Target, a Bacteroidales BlaI/MecI/CopY family transcriptional regulator: MKKLTPREEELMQIFWERGPLFVKDIVAGMPDPKPHTNTISTFVRILEEKGFLSHNSFGKSHQYYPIISSDDYQCYTIKGIINKFFNNSFTQMVSTLFKKEDISEEELRELLQKVEEAHKNKE

Starting antibody Fv: VH: QVQLVESGGGLVKPGGSLRLSCAASGFTFSTYQMTWIRQAPGQGLEWVSYISTGGGTIYYADSVKGRFTISRDNAKNSLFLQMNSLRVEDTAVYYCARDQFPQPFNVWGQGTTVTVSS VL: DIQMTQSPSSLSASVGDRVTITCRASQSIEFYLNWYQQKPGKAPKLLIYAASSLRSGVPSRFSGSGSGTDFTLTISSLQPEDFATYYCQQDYSDNIYTFGQGTRLEIK

The site spans the target's helical stretches P6–I14 and T39–I46 and the proline-rich loop M30–H36. Numbering is sequential along each chain, and antibody residues are labelled VH or VL. At the start, VH F101 nestles among target R7, E10, L11, M30 and F43, while VH D99 and VL D91 form salt bridges with R7. VL F31 and VL Y32 also lean on target F43. All structures and binding effects here come from computation, with nothing measured in a lab.

## Variant 1

Combining VH R98K, VH P102F and VL D94F is predicted to be damaging. VH P102 in CDR-H3 rests on target P35 and I40, and phenylalanine may crowd that spot or reshape the loop. VH R98 only grazes target D32, while VL D94 pairs with target K3. No reliable pose emerges, and the starting design remains the current lead.

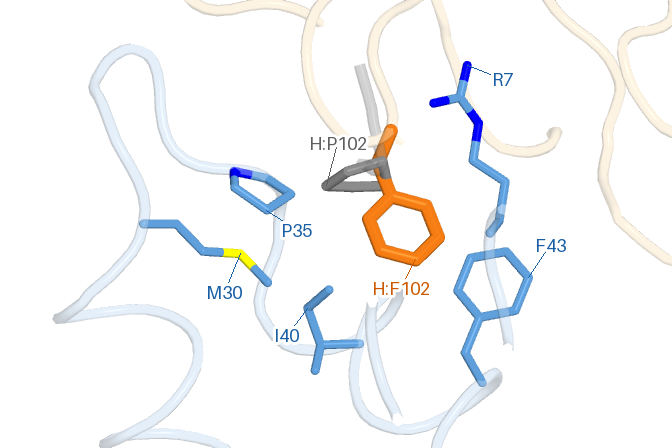
VH P102F by target M30, P35 and I40, with the old side chain gray, the new one orange and target residues blue. Each close-up shows one of several predicted models, with close polar atoms joined by dashes; the text follows the consensus of the predictions, so the two can differ.

## Variant 2

VH Y32R, VL L54R and VL R55Y are together predicted to be advantageous, and all enter the current lead. VH R32 keeps the contact with target P31. In CDR-L2, two previously idle positions reach the target: VL R54 brushes H36 and VL Y55 lies against P33, as VL S56 now does too. Tyrosine rings suit proline, which may explain the gain, although VL Y32 loses contact with target T5.

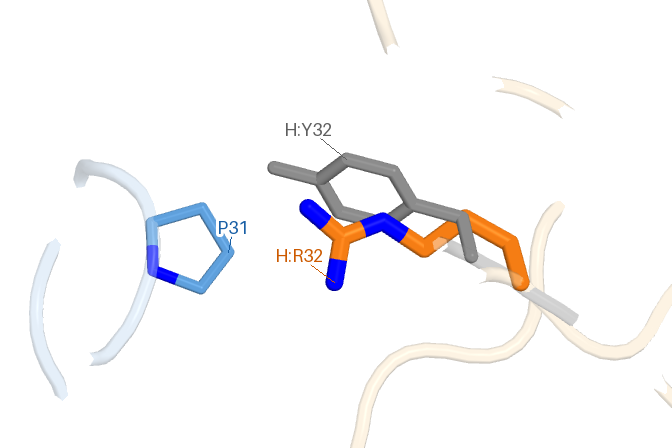
VH Y32R beside target P31.

## Variant 3

VH Q100R with VL D94F is predicted to be damaging. VH Q100 only skims target P31, while VL D94 pairs with target K3 and touches P6. Both substitutions add bulk and make the binder more positive, but without a dependable pose the cause is unclear.

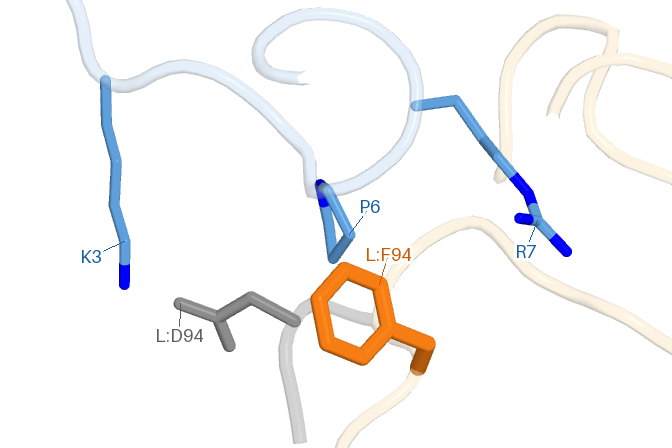
VL D94F near target K3, P6 and R7, with the variant laid onto the earlier design's pose.

## Variant 4

For VL S53N plus VL D91W, the prediction is severely damaging. VL S53 hydrogen-bonds to target T39, and VL D91 offsets the charge of target R7. Replacing that carboxylate with a large neutral ring is a plausible cause, though the complex cannot be confidently modelled.

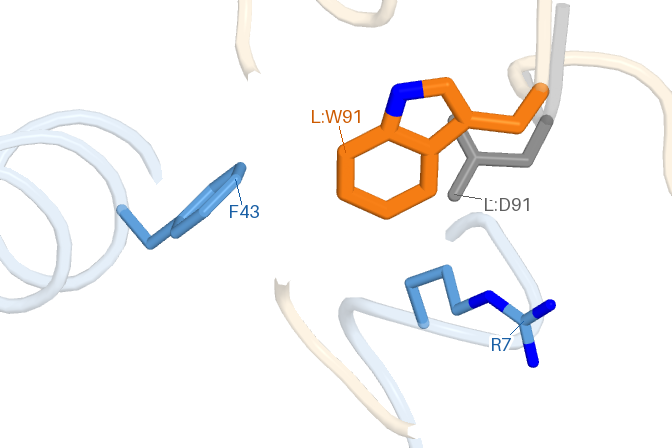
VL D91W beside target R7 and F43.

## Variant 5

VH F101L, VL F31Y and VL Y97A are predicted to be highly damaging as a set, leaving no convincing pose. Leucine probably fills less of the pocket around VH F101. VL F31 gains a hydroxyl where it covers target T42, F43 and I46, a largely nonpolar surface. VL Y97 has only a glancing contact with target P6 to lose.

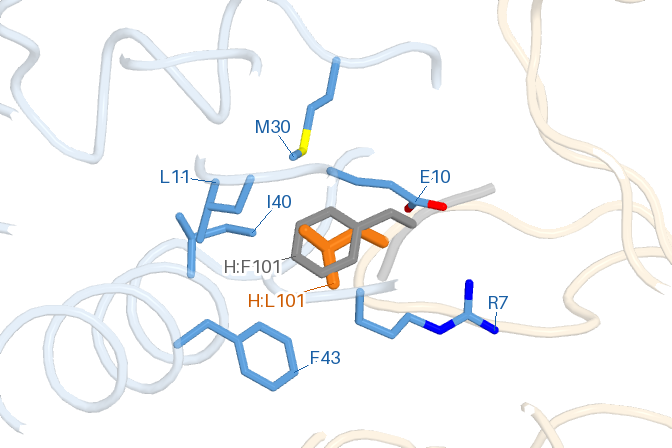
VH F101L among target R7, E10, L11, M30, I40 and F43.

## Variant 6

Together, VL Y32F, VL R54S and VL S93F are predicted to be damaging. VL F32 still sits against target R7, E8 and F43 but lacks the hydroxyl that hydrogen-bonds to E8, a likely cost. VL S54 gives up a faint contact with target H36, and VL F93, despite its size, only grazes target P6, as the serine does.

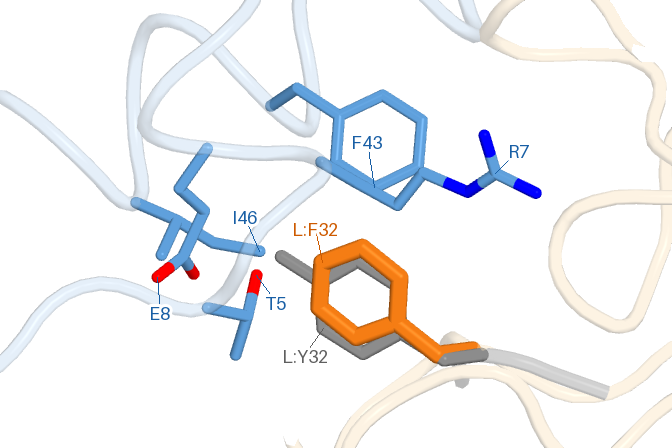
VL Y32F near target R7, E8 and F43.

## Variant 7

The trio VL F31W, VL Y49R and VL D94G is predicted to be severely damaging. Framework residue VL Y49 lies on target P35 and T39 and hydrogen-bonds to the H36 backbone. Arginine adds charge there, tryptophan may overfill the VL F31 site, and glycine cannot pair with target K3. The pose is too uncertain to separate these effects.

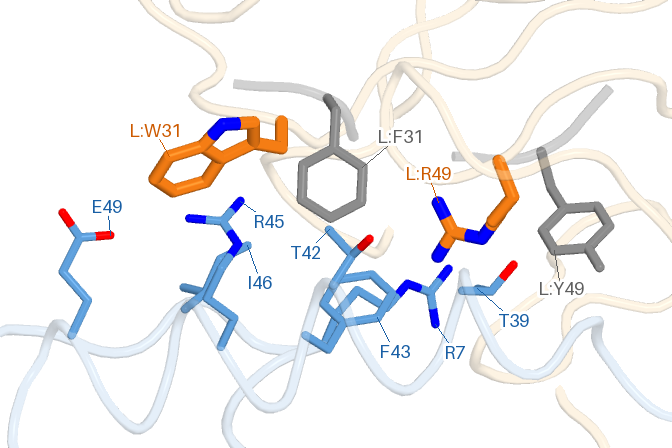
VL Y49R and VL F31W near target T39, T42, F43 and I46.

## Variant 8

A damaging effect is predicted for VH Q33K, VH F101V and VL Y92R, with no trustworthy pose. Valine is probably too short to span the VH F101 pocket. The other substitutions put positive charges where VH Q33 skims target E10 and VL Y92 rests on target T5.

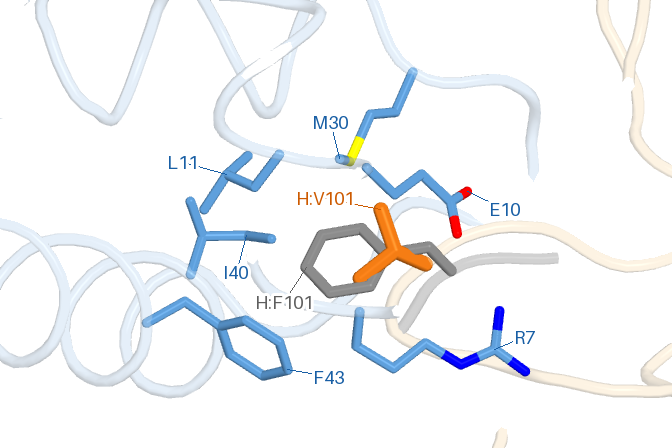
VH F101V among target R7, L11, M30, I40 and F43.

## Variant 9

Pairing VL Y49A with VL Y92L is predicted to be strongly damaging. One ring disappears from target P35 and T39, along with its hydrogen bond to H36, and another from target T5. Thinning two separate contacts at once may be too much, though no firm pose confirms it.

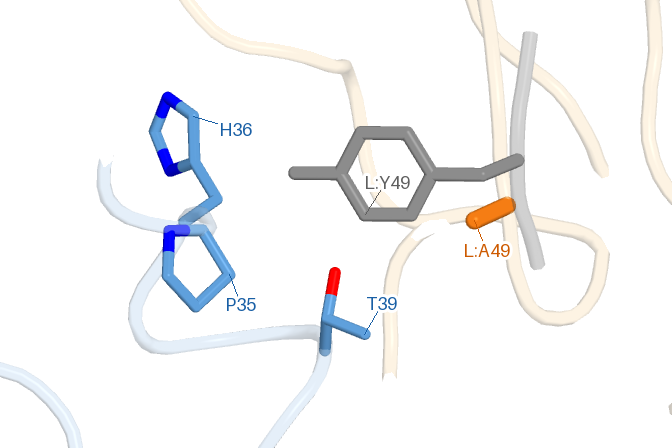
VL Y49A beside target P35, H36 and T39.

## Variant 10

VL D94F with VL Y97F is predicted to be advantageous, and both CDR-L3 substitutions join the current lead. VL F94 gives up the salt bridge to target K3 and lies against P6 and R7. VL F97 loses a marginal contact with target P6, and VL Y32 regains target T5. The salt bridge thus looks dispensable, but VL D94F also appears in variants 1 and 3, so the accompanying changes matter.

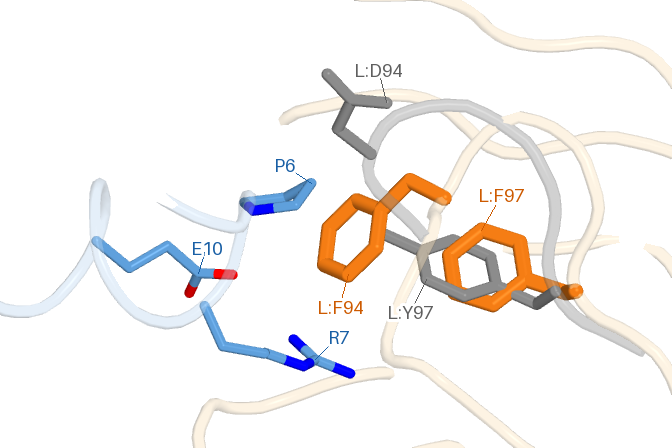
VL D94F and VL Y97F near target P6, R7 and E10, with the old binder laid onto the new pose.

## Variant 11

With VL A50L, VL S56N and VL Y92D, the predicted effect is severely damaging, and the binding mode is unresolved. Aspartate is probably a poor replacement for the ring on target T5. Leucine may not fit where VL A50 just reaches target T39, and asparagine could disturb the VL S56 contact with target P33.

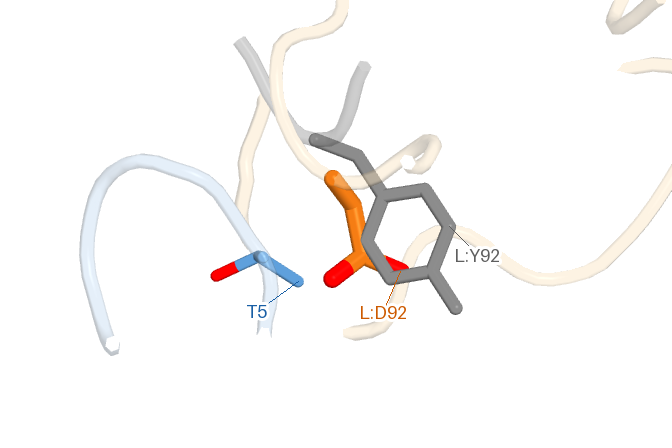
VL Y92D beside target T5.

## Variant 12

VH F101L, VL F31S and VL D91E are predicted to be highly damaging, with no reliable pose. Two rings that bear on target F43 vanish together. Glutamate keeps the charge of VL D91, but its extra length may misalign the salt bridge to target R7.

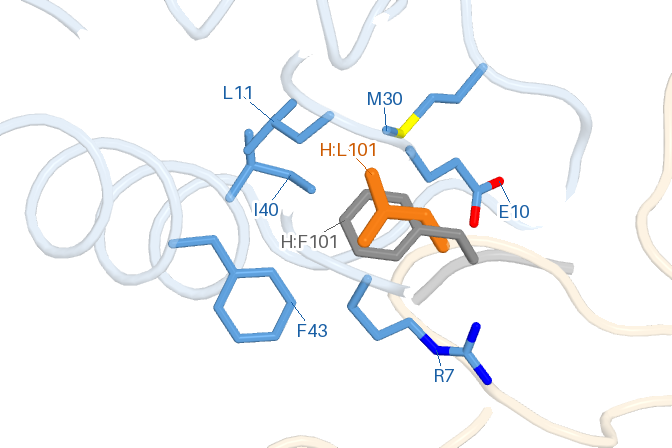
VH F101L with target R7, L11, M30, I40 and F43.

## Variant 13

Rewriting CDR-H3 with VH P102W, VH Q103V and VH P104L is predicted to be severely damaging. VH P102 sits against target P35, I40 and F43, while the other two lightly touch target P33–P35 and R7, respectively. Losing two prolines might unsettle the loop that presents VH F101, though the new geometry is uncertain.

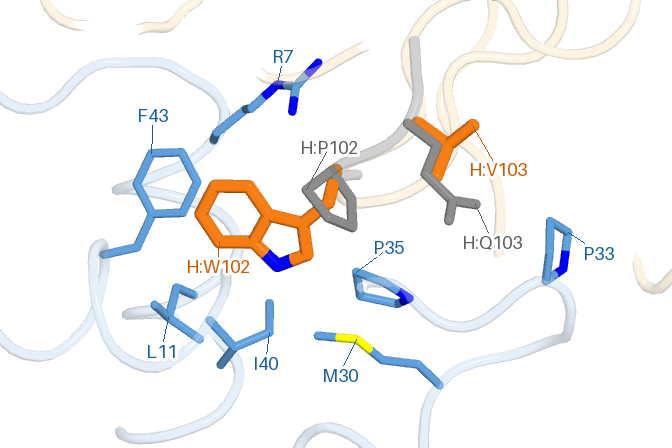
VH P102W and VH Q103V near target P33, P35, I40 and F43.

## Variant 14

The reversion VH R32Y plus VL Y49L is predicted to be strongly damaging, with no credible pose. Leucine cannot make the VL Y49 hydrogen bond to target H36, while both arginine and tyrosine at VH 32 can contact target P31. Those contacts alone do not settle the cause.

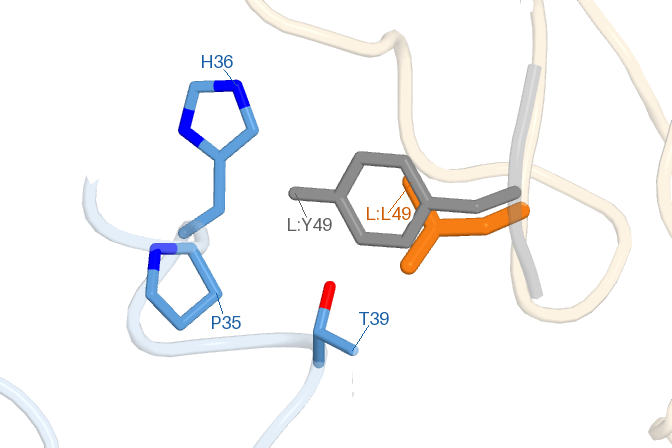
VL Y49L beside target P35, H36 and T39.

## Variant 15

For VH Q100R with VL Y49L, the prediction is again strongly damaging. A longer, charged side chain replaces the glutamine on target P31, and target P35 and T39 lose their tyrosine partner. The pose is unreliable, and neither substitution can be singled out.

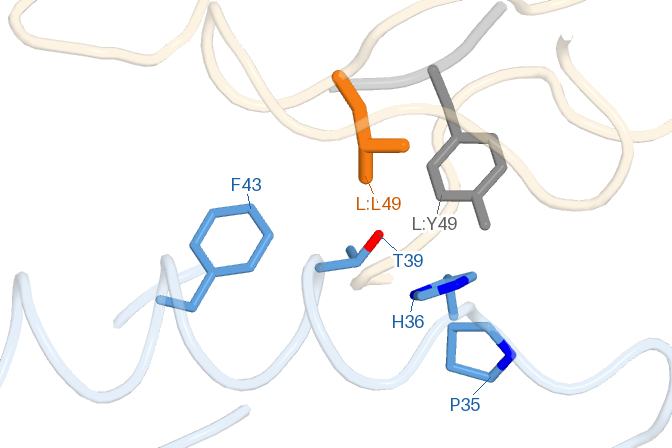
VL Y49L near target P35, H36, T39 and F43.

## Variant 16

VH R32Y, VH Q100R and VL Y49L together are predicted to be advantageous, making this the current lead. VH R100 lies on target P31, which VH Y32 now only grazes, and VL L49 keeps just a light touch on target T39.

CDR-H3 appears to resettle. The VH F101 backbone gains a hydrogen bond to target E10, VH Q103 gains one to the target P33 backbone, and VH P102 trades target F43 for M30. These gains may offset the lost tyrosine contacts, but they do not explain why variants 14 and 15, each with two of these substitutions, fare so badly.

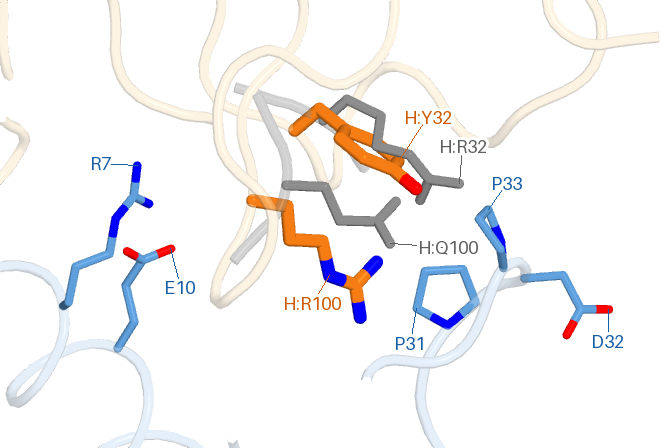
VH Q100R and VH R32Y near target E10, P31, D32 and P33.

## Variant 17

VH R100L, VH F101I and VL F94I are predicted to be severely damaging, leaving no dependable pose. Smaller aliphatic side chains replace the arginine on target P31 and two rings touching target R7. Branched isoleucine probably fits the VH F101 pocket poorly.

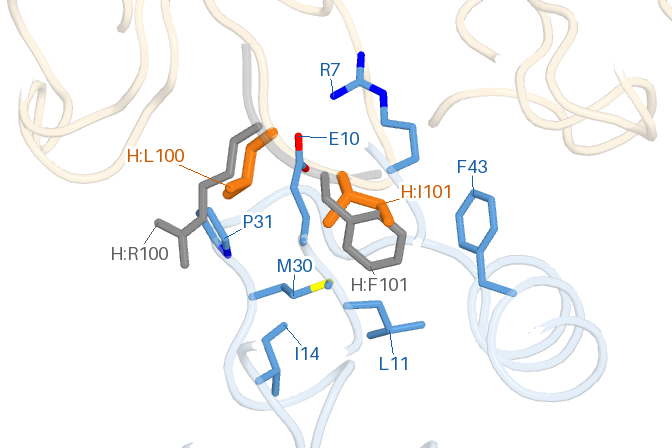
VH F101I and VH R100L near target R7, L11, M30, P31 and F43.

## What the predictions favor

The best design is variant 16: VH: QVQLVESGGGLVKPGGSLRLSCAASGFTFSTYQMTWIRQAPGQGLEWVSYISTGGGTIYYADSVKGRFTISRDNAKNSLFLQMNSLRVEDTAVYYCARDRFPQPFNVWGQGTTVTVSS VL: DIQMTQSPSSLSASVGDRVTITCRASQSIEFYLNWYQQKPGKAPKLLILAASSRYSGVPSRFSGSGSGTDFTLTISSLQPEDFATYYCQQDYSFNIFTFGQGTRLEIK

It carries VH Q100R and VL Y49L, L54R, R55Y, D94F and Y97F. It is predicted to be far better than the start, with moderate confidence in the modelled interface.

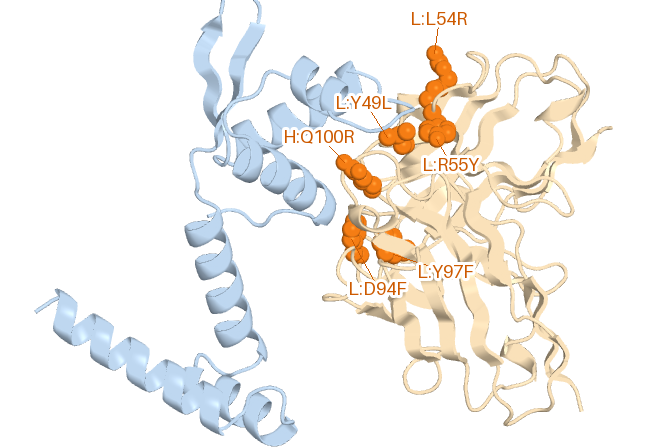
The final complex, with the target pale blue, the binder pale orange and side chains that differ from the start as orange spheres.

The predictions favor aromatic packing around target F43 and acidic partners for target R7. That means phenylalanine at VH 101 and VL 31, aspartate at VH 99 and VL 91, and tyrosine at VL 32 to hydrogen-bond with target E8. Around this core, VH R100, VH P102 and VL Y55 cover the target's loop prolines, while the rings of VL Y92 and VL F94 cover target T5 and P6. VH Q33, VH Q103 and VL S53 supply hydrogen bonds to target E10, P33 and T39, respectively.

They disfavor aliphatic replacements for VH F101, large rings at VH 102, and the replacements tried for VL F31, D91 and Y92, although each is tested only alongside other changes. Leucine at VL 49 is favored only with both VH Y32 and VH R100, so treat those three as a set.